# Editing a minibinder against a DJ-1/PfpI domain protein

A phenylalanine on one of the target's helices sits amid a patch of aromatic side chains, bordered by charged and polar residues. The target is an animal DJ-1/PfpI domain-containing protein, possibly just one domain of it, and the starting design was a 92-residue helical minibinder.

Target sequence: NGAQRGMHSGLREERGSRGISGDRRALGTMAKRVAVVLAGCGVFDGSEIHEASAVLVQLSRDGAEVYAPNIPQMHVVDHVKGQPTPEQRNVLVESARIARGNIKDLATLDVKELDALIIPGGFGVAKNLSTWATQGKNCSISKEVEEVLRAFHAAHKPIGLCCISPVLAAKIFPGCEVTVGHDTECEQWPYAKTAEAMKELGCRHINSQVSQVHVDHRNLLVSTSAFMCNAPVHQIHDGVGRMVQEVLRLA

Starting design: MSREEELRELREKLRRRVRVLRERYGLSEEEEERLYRAFAGQLERAMAAGLTADIAEAMMLYRLNIPKRRGTPFRRFLKVVVEAYEEQERSR

Predicted starting complex, target first:
Amino acid sequence: NGAQRGMHSGLREERGSRGISGDRRALGTMAKRVAVVLAGCGVFDGSEIHEASAVLVQLSRDGAEVYAPNIPQMHVVDHVKGQPTPEQRNVLVESARIARGNIKDLATLDVKELDALIIPGGFGVAKNLSTWATQGKNCSISKEVEEVLRAFHAAHKPIGLCCISPVLAAKIFPGCEVTVGHDTECEQWPYAKTAEAMKELGCRHINSQVSQVHVDHRNLLVSTSAFMCNAPVHQIHDGVGRMVQEVLRLA
Amino acid sequence: MSREEELRELREKLRRRVRVLRERYGLSEEEEERLYRAFAGQLERAMAAGLTADIAEAMMLYRLNIPKRRGTPFRRFLKVVVEAYEEQERSR
Repeated sequence: NGAQRGMHSGLREERGSRGISGDRRALGTMAKRVAVVLAGCGVFDGSEIHEASAVLVQLSRDGAEVYAPNIPQMHVVDHVKGQPTPEQRNVLVESARIARGNIKDLATLDVKELDALIIPGGFGVAKNLSTWATQGKNCSISKEVEEVLRAFHAAHKPIGLCCISPVLAAKIFPGCEVTVGHDTECEQWPYAKTAEAMKELGCRHINSQVSQVHVDHRNLLVSTSAFMCNAPVHQIHDGVGRMVQEVLRLA
Repeated sequence: MSREEELRELREKLRRRVRVLRERYGLSEEEEERLYRAFAGQLERAMAAGLTADIAEAMMLYRLNIPKRRGTPFRRFLKVVVEAYEEQERSR
């Protein structure tokens, strides 16, 4: 059943990382295995597609292990009209669209097999991974998501967060240092209320520009503002990319 | 209080606040109605979904491609609209 060789060929990641003779991952330093947790597919009811894509692009030389919870979506939003619809969808099923089908149920995640965790943003973080969308600072984090975050933290493995995703850390790790951009509202930073809510939870919010990444070295949390900043998409990709590279450096 | 009563109260609060803003900044009645309609439906859906005022505002900013709509009076209308929603949220 030649399944192991055939399965590696079918996964596509093998073509980029194993066929390049100049890739100098030294003996004993293997490509990193990074869990990417998605919250659906689309900014208003799932993961922000550009942020998720930027993460996957940057991990292409290493190894992205994509996960999502197998739960109903809170909303299915018509992104043209910006309105919820009566349709019902599943977070894992929709996240598979971004992962091109190569995705696992979050319940199967084993931190021992992984080197780092990244959660890109999107309102699905506030709707599906937590109750932030309805309860703000008084929210709860999905049990599976909280367990994953705590497991990586306890294992001293870095966690990357962008856009609205740092609210998860602010809730779970009081006193942590993260950024969602700026805490004073202006044209470039229209979402300063999120930073204020995080501070009310005891988080040390660090002001940052779209190009900057903040590292909480005590907690190994790496964060960047991404689309909390009103900036062109290429700048969002660059900033998210820097966040991913910092996560890889710390892993 | 019923969901229908909450929606009625929100609409009344929004109408009052938008009228004050119209008078302050010299908007036409047509501009007032257009702005009211642009926000009212979004707020009603946000309230029905139980969203916090912060998330409702964030989704409206993101959806409307705000870099091109950040000028006054649009941003001032958004703030007035969000304040009405916050007031309703507190009364729950």

Every structure here was predicted, and every verdict on binding was computed from those structures rather than measured.

The binder's third helix lay across the patch, with Ile55, Ala58, Met59, Leu61 and Tyr62 facing a surface that included the target's Phe44, Phe123, Tyr191 and Phe227. A script chose the edits, all in the binder. Each mutant was built on the best design so far, called the reference, and compared with it.

## Asp54 to Lys

Changing Asp54 to Lys sent computed binding far down. The aspartate, on the third helix, had rested against the target's Lys193, and the mutant could not be placed confidently. Bringing two positive charges together is a plausible cause.

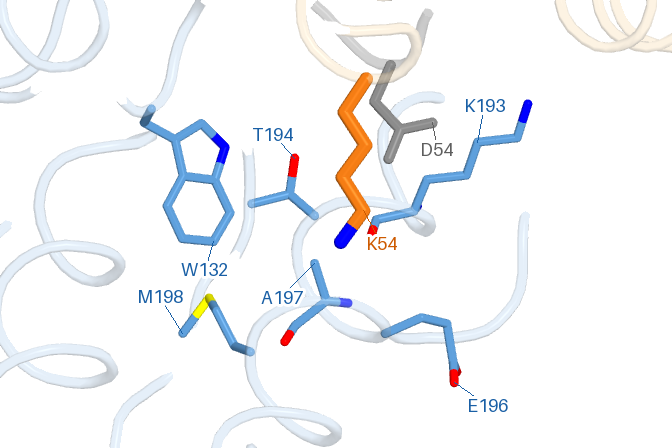
Asp54 to Lys near the target's Lys193, with the mutant laid onto the earlier pose, the old side chain gray, the new one orange and target residues blue. In every panel, a dashed line is a polar contact in that particular model; the discussion ignores those that don't recur across predictions.

## Leu51 to Val, Glu57 to Arg and Leu61 to Ile

This mutant ranked lower and had no reliable pose. The binder's Leu51, in a loop, had touched the target's Ala133, while Leu61 had met the target's Pro190 and Tyr191. Arginine reversed the charge of Glu57, a salt-bridge partner of the target's Lys193, but any of the edits could have been responsible.

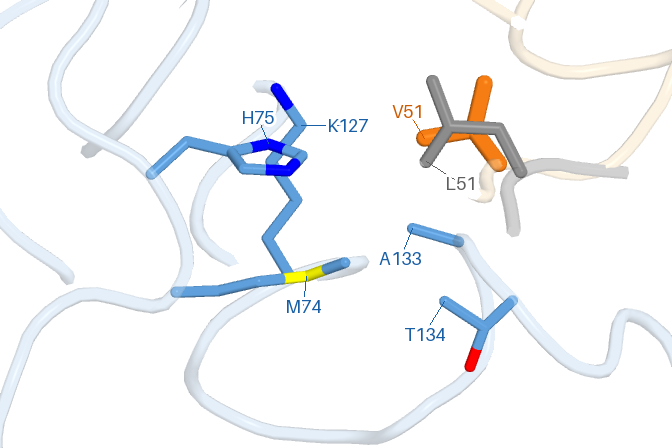
Leu51 to Val, with the target's His75, Lys127 and Ala133.

## Arg70 to Lys

Arg70 to Lys left computed binding about where it was. The arginine had only grazed the target's Glu187 and Asn230, and lysine found no lasting partner, so little seemed to be at stake.

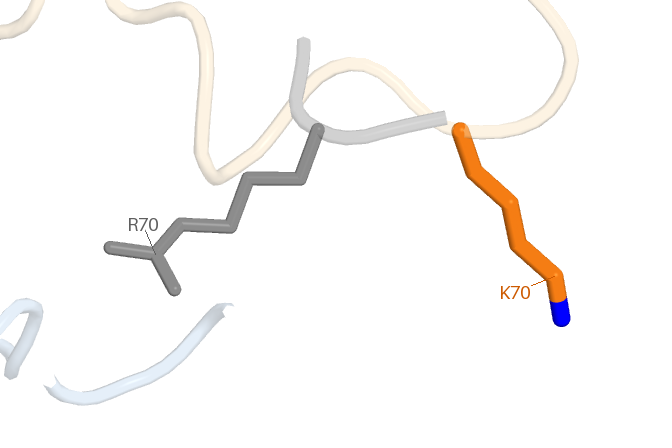
Arg70 to Lys, with the old binder laid onto the new pose and no target residue near enough to draw.

## Ile55 to Val, Leu61 to Lys and Arg63 to Glu

The predicted effect was negative, and the binder's placement became uncertain. Valine shortened a side chain that had met the target's Phe123, Trp132 and Ala133, and lysine put a charge at a hydrophobic contact. Glutamate could not donate the hydrogen bonds that Arg63 had made to the backbone of the target's Val80 and Lys81.

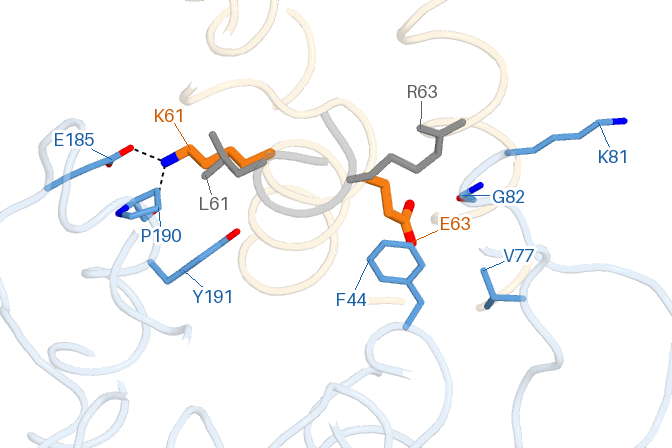
Arg63 to Glu and Leu61 to Lys, with the target's Phe44, Lys81, Pro190 and Tyr191.

## Pro67 to Val

With Pro67 changed to Val, the binder was predicted to bind much more tightly, and this mutant became the reference. The proline had only brushed the target's Glu187 and Asn230, and valine made no persistent contact, so direct packing did not explain the gain.

Proline lacks the backbone NH that helices use for hydrogen bonding, and removing it may have let the third helix settle differently. Elsewhere, the binder's Lys13 and Arg17 formed salt bridges with the target's Glu185, while its Lys79 and Glu86 lost theirs.

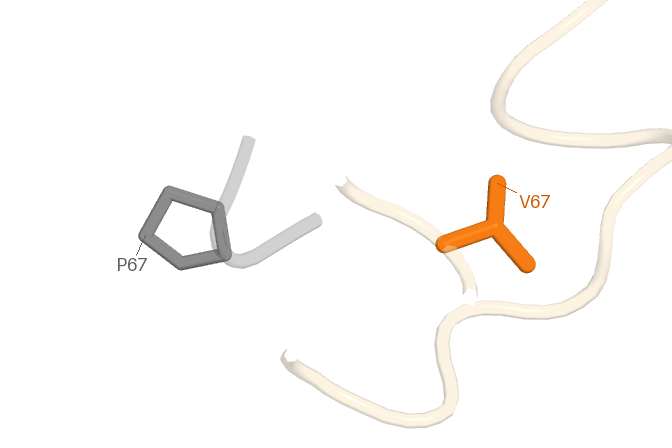
Pro67 to Val, with the old binder laid onto the new pose and no target residue within drawing range.

## Glu32 to Ala

Glu32 to Ala made no real difference to the ranking, and the reference stayed. Neither side chain at this second-helix position kept contact with the target.

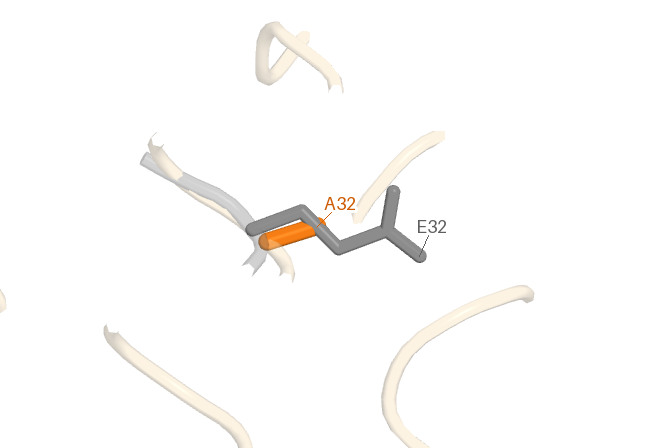
Glu32 to Ala, with no target residue close enough to show.

## Leu61 to Ile, Tyr62 to His and Arg63 to Ala

The modelled interaction got weaker. Isoleucine still reached the target's Tyr191, and histidine stayed among the aromatic rings, though it lost the tyrosine's contact with the target's Val43 and hydrogen bond to Glu48. Alanine gave up Arg63's backbone hydrogen bonds and scarcely reached the target's Phe44. Either loss could have mattered.

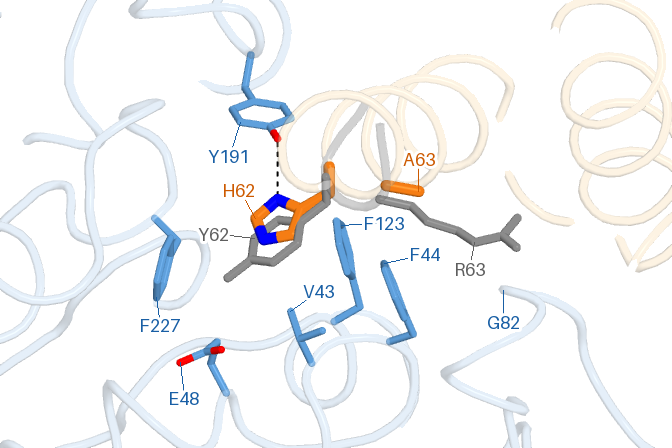
Tyr62 to His and Arg63 to Ala, with the target's Val43, Phe44, Glu48 and Tyr191.

## Gln42 to Asn, Glu57 to Leu and Leu61 to Lys

Computed binding went down. The binder's position 42 was marginal before and after, while Leu57 gave up the salt bridge to the target's Lys193. Lys61 gained a bridge to the target's Glu185 and a hydrogen bond to its Pro190 backbone, but the binder's Lys13 lost its own bridge to Glu185. The new pairing may simply have displaced an old one.

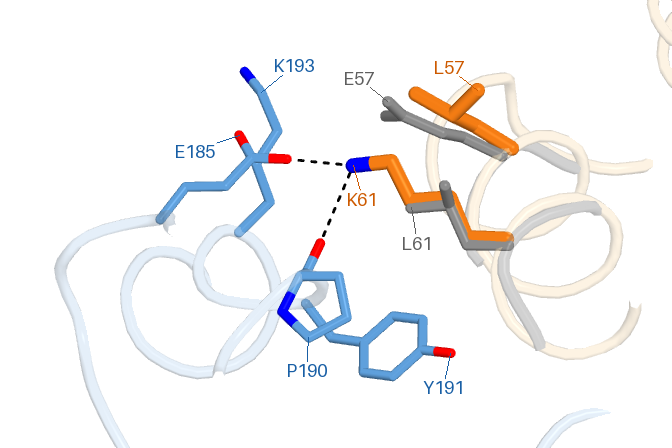
Leu61 to Lys and Glu57 to Leu, with the target's Glu185, Pro190, Tyr191 and Lys193.

## Tyr62 to Phe, Arg69 to Glu and Gln88 to Leu

This combination ranked level with the reference and was not kept. Phe62 lost the hydrogen bond to the target's Glu48 but added contacts with Cys163 and Met228, suggesting that the hydroxyl was dispensable. Glu69 lay against the target's Phe227 and Pro232, and Leu88, on the fourth helix, settled against the target's Gln83.

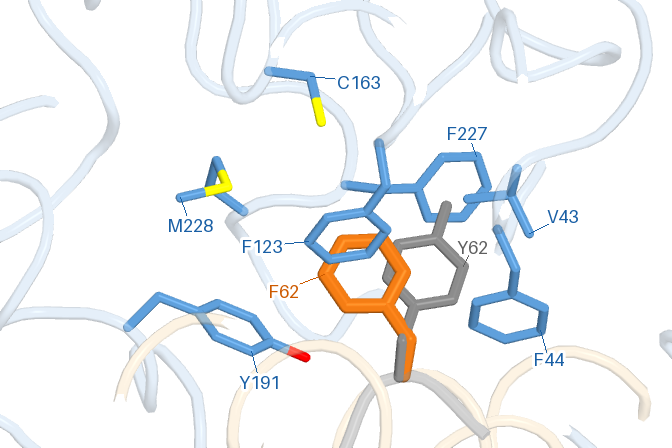
Tyr62 to Phe among the target's Phe44, Phe123, Cys163, Tyr191 and Phe227.

## Ala58 to Met, Tyr62 to Phe and Arg70 to Leu

Computed binding went up, and all three edits entered the reference. Met58 kept alanine's contacts with the target's Phe123 and Tyr191 and extended to Met228. Phe62 again reached the target's Cys163, and Leu70 met the target's Val233, where arginine had held no steady contact. Broader hydrophobic packing probably helped, though no edit was tested alone.

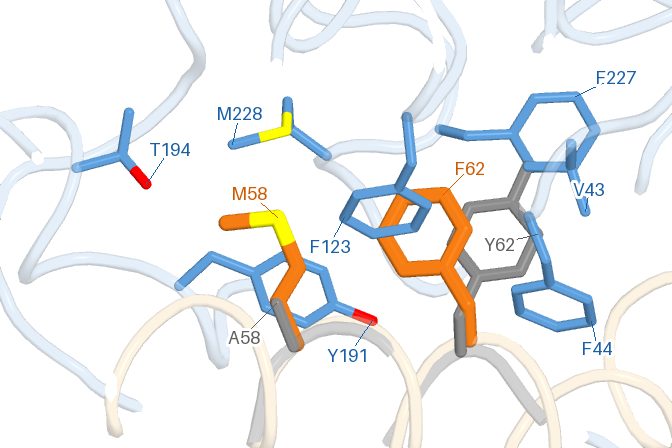
Tyr62 to Phe and Ala58 to Met, with the target's Phe44, Phe123, Tyr191 and Met228.

## Arg45 to His, Phe62 to Leu and Arg63 to Gln

These edits were predicted to weaken binding. His45 preserved the contact with the target's Gln83. Leu62, however, no longer packed against the target's Cys163, Tyr191 or Phe227, and Gln63 kept the hydrogen bond to the target's Val80 backbone but lost the one to Lys81. Both side chains may have been too short.

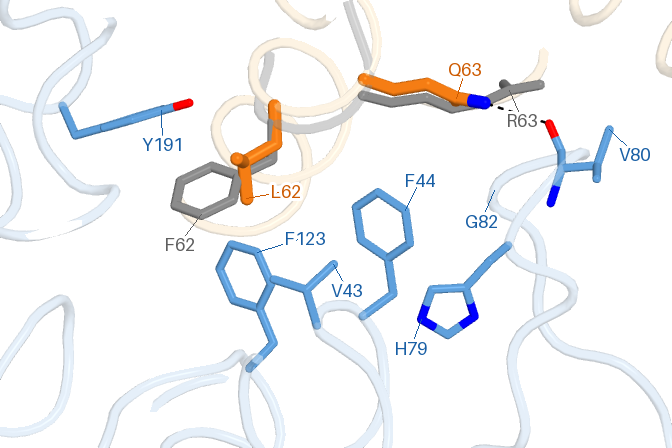
Phe62 to Leu and Arg63 to Gln, with the target's Phe44, Val80, Phe123 and Tyr191.

## Ala49 to His, Met58 to Phe and Arg63 to Met

The mutant ranked below the reference. His49 picked up the target's Pro84 and Phe58 added the target's Ile164, but the binder's Phe62 lost touch with Cys163 and Tyr191 on the target, perhaps crowded by the new ring. Met63 still lay on the target's Phe44 but could not replace arginine's hydrogen bonds.

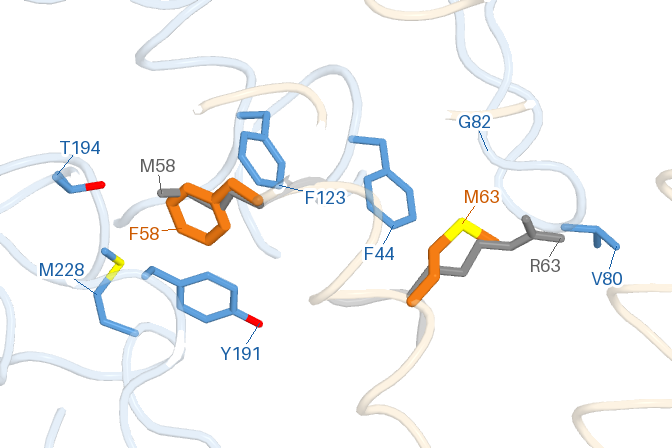
Met58 to Phe and Arg63 to Met, with the target's Phe44, Val80, Phe123 and Met228.

## Ile55 to Leu, Arg69 to Glu and Gln88 to Leu

The modelled interaction got stronger, making this the new reference. Leu55 kept the target's Phe123 and Ala133 but left Trp132. Glu69 traded hydrogen bonds to the target's Phe227 and Cys229 backbone for packing against Asn230, while the binder's Asn65 gained hydrogen bonds to the target's Tyr191 and Asn230. Leu88 rested on the target's Lys81 and Gln83.

The edits at 69 and 88 had appeared in a neutral mutant earlier, but the background differed, so Leu55 could not take sole credit.

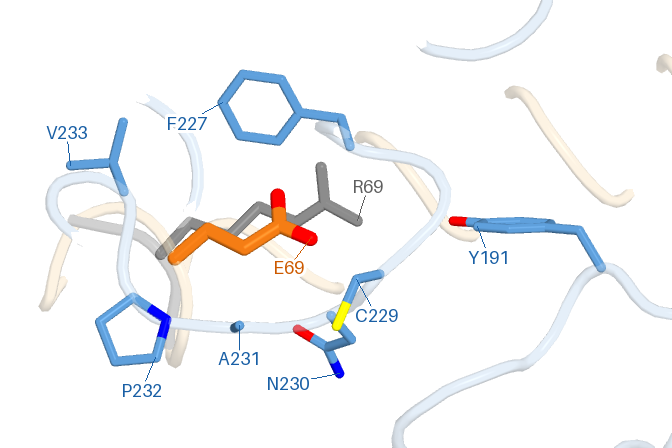
Arg69 to Glu, with the target's Phe227, Cys229, Asn230 and Val233.

## Lys13 to Arg, Met58 to Ser and Asn65 to Gly

The predicted effect was neutral, and the reference stood. Arg13 maintained the salt bridge to the target's Glu185, and Gly65 bonded to the target's Asn230 through its backbone. Ser58 lost the target's Ile164 and Met228, but the binder's Phe62 picked up Met228, possibly compensating. A large side chain at 58 was apparently not essential.

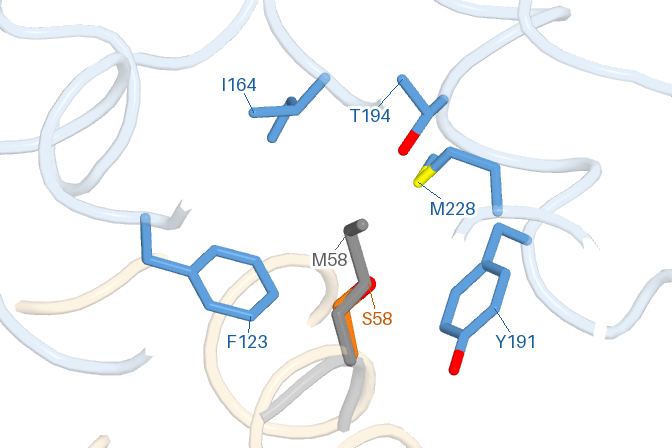
Met58 to Ser, with the target's Phe123, Ile164, Tyr191 and Met228.

## Ala49 to His, Gly50 to Tyr and Leu61 to Trp

Computed binding fell sharply, leaving no trustworthy pose. The binder's Ala49 had skimmed the target's His75, Gly50 had skimmed its Ala133 and Thr134, and Leu61 had lain on its Tyr191. Every replacement added bulk, and losing glycine may also have strained the binder's loop.

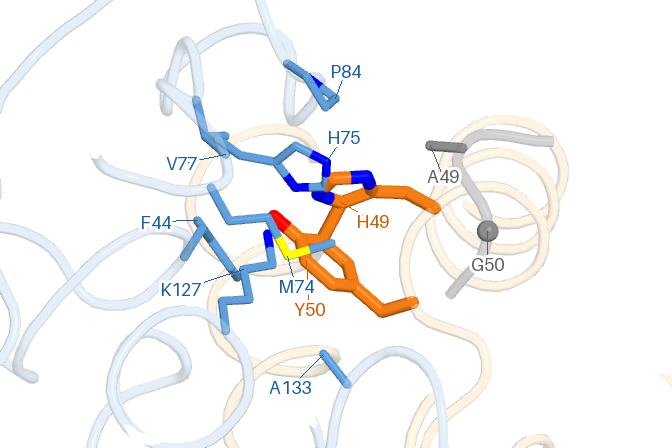
Gly50 to Tyr and Ala49 to His near the target's His75 and Ala133, with the mutant laid onto the earlier pose.

## Ala49 to Gly, Met58 to Ala and Leu88 to Tyr

This mutant ranked far lower and could not be positioned with confidence. Alanine shortened the side chain facing the target's Ile164 and Met228, yet small residues at 58 had been tolerated before. Glycine may have loosened the binder's second helix, or tyrosine may have fitted poorly against the target's Lys81 and Gln83.

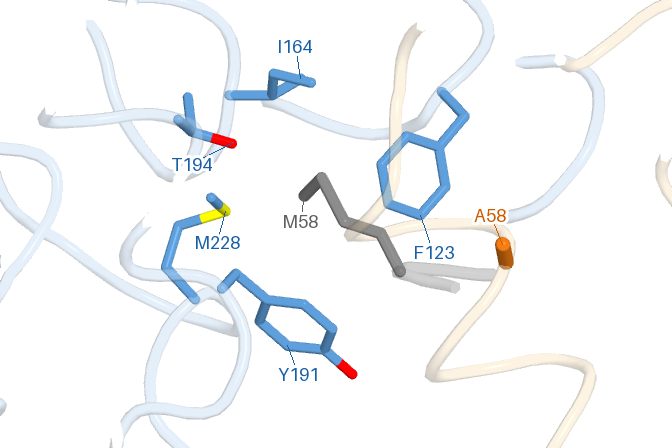
Met58 to Ala, with the target's Phe123, Ile164, Tyr191 and Met228.

## Met58 to Ile, Met59 to Leu and Glu69 to Asn

The binder was predicted to bind more weakly. Ile58 fell short of the target's Ile164 and Met228, and Leu59 lost the target's Lys127. Asn69 exchanged packing on the target's Asn230 for a hydrogen bond to its Ala231 backbone. Since Ser58 had shed the same contacts in a neutral mutant, lost reach at 58 seemed an incomplete explanation.

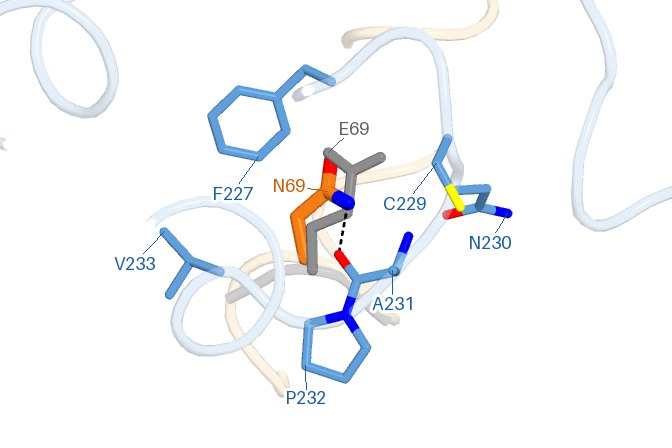
Glu69 to Asn, with the target's Phe227, Asn230, Ala231 and Val233.

## The final design

The best design carried Ile55 to Leu, Ala58 to Met, Tyr62 to Phe, Pro67 to Val, Arg69 to Glu, Arg70 to Leu and Gln88 to Leu. It ranked far above the start, with a confidently predicted interface.

Final sequence: MSREEELRELREKLRRRVRVLRERYGLSEEEEERLYRAFAGQLERAMAAGLTADLAEMMMLFRLNIVKELGTPFRRFLKVVVEAYEELERSR

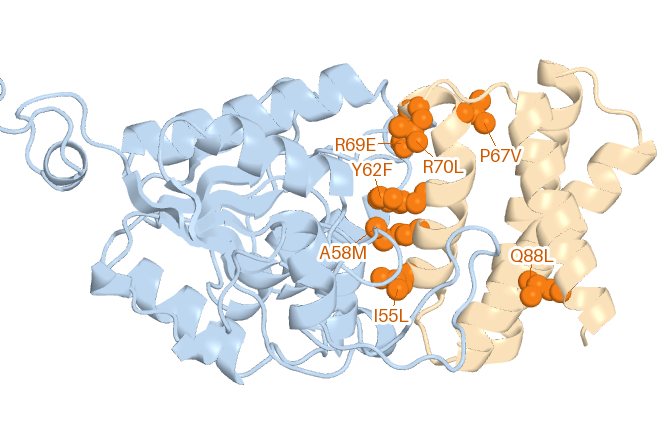
The final complex, with the target pale blue, the binder pale orange and side chains that differ from the start as orange spheres.

## What the predictions favored

The predictions favored a hydrophobic helix face across the target's Phe44, Phe123, Tyr191 and Phe227, supplied by the binder's Leu55, Met58, Met59, Leu61 and Phe62. Phe or Tyr suited position 62, while 58 tolerated some smaller residues. Further along, Val67 did much better than proline, and Leu70 reached the target's Val233.

At the rim, they favored Arg63 bonding to the target's Val80 and Lys81 backbone, an acidic residue at 54 beside the target's Lys193, and a basic residue at 13 beside its Glu185. Lysine at 54 was the clearest thing to avoid. Every mutant that altered the binder's Ala49, Glu57, Leu61 or Arg63 also ranked lower, though those edits always came with others.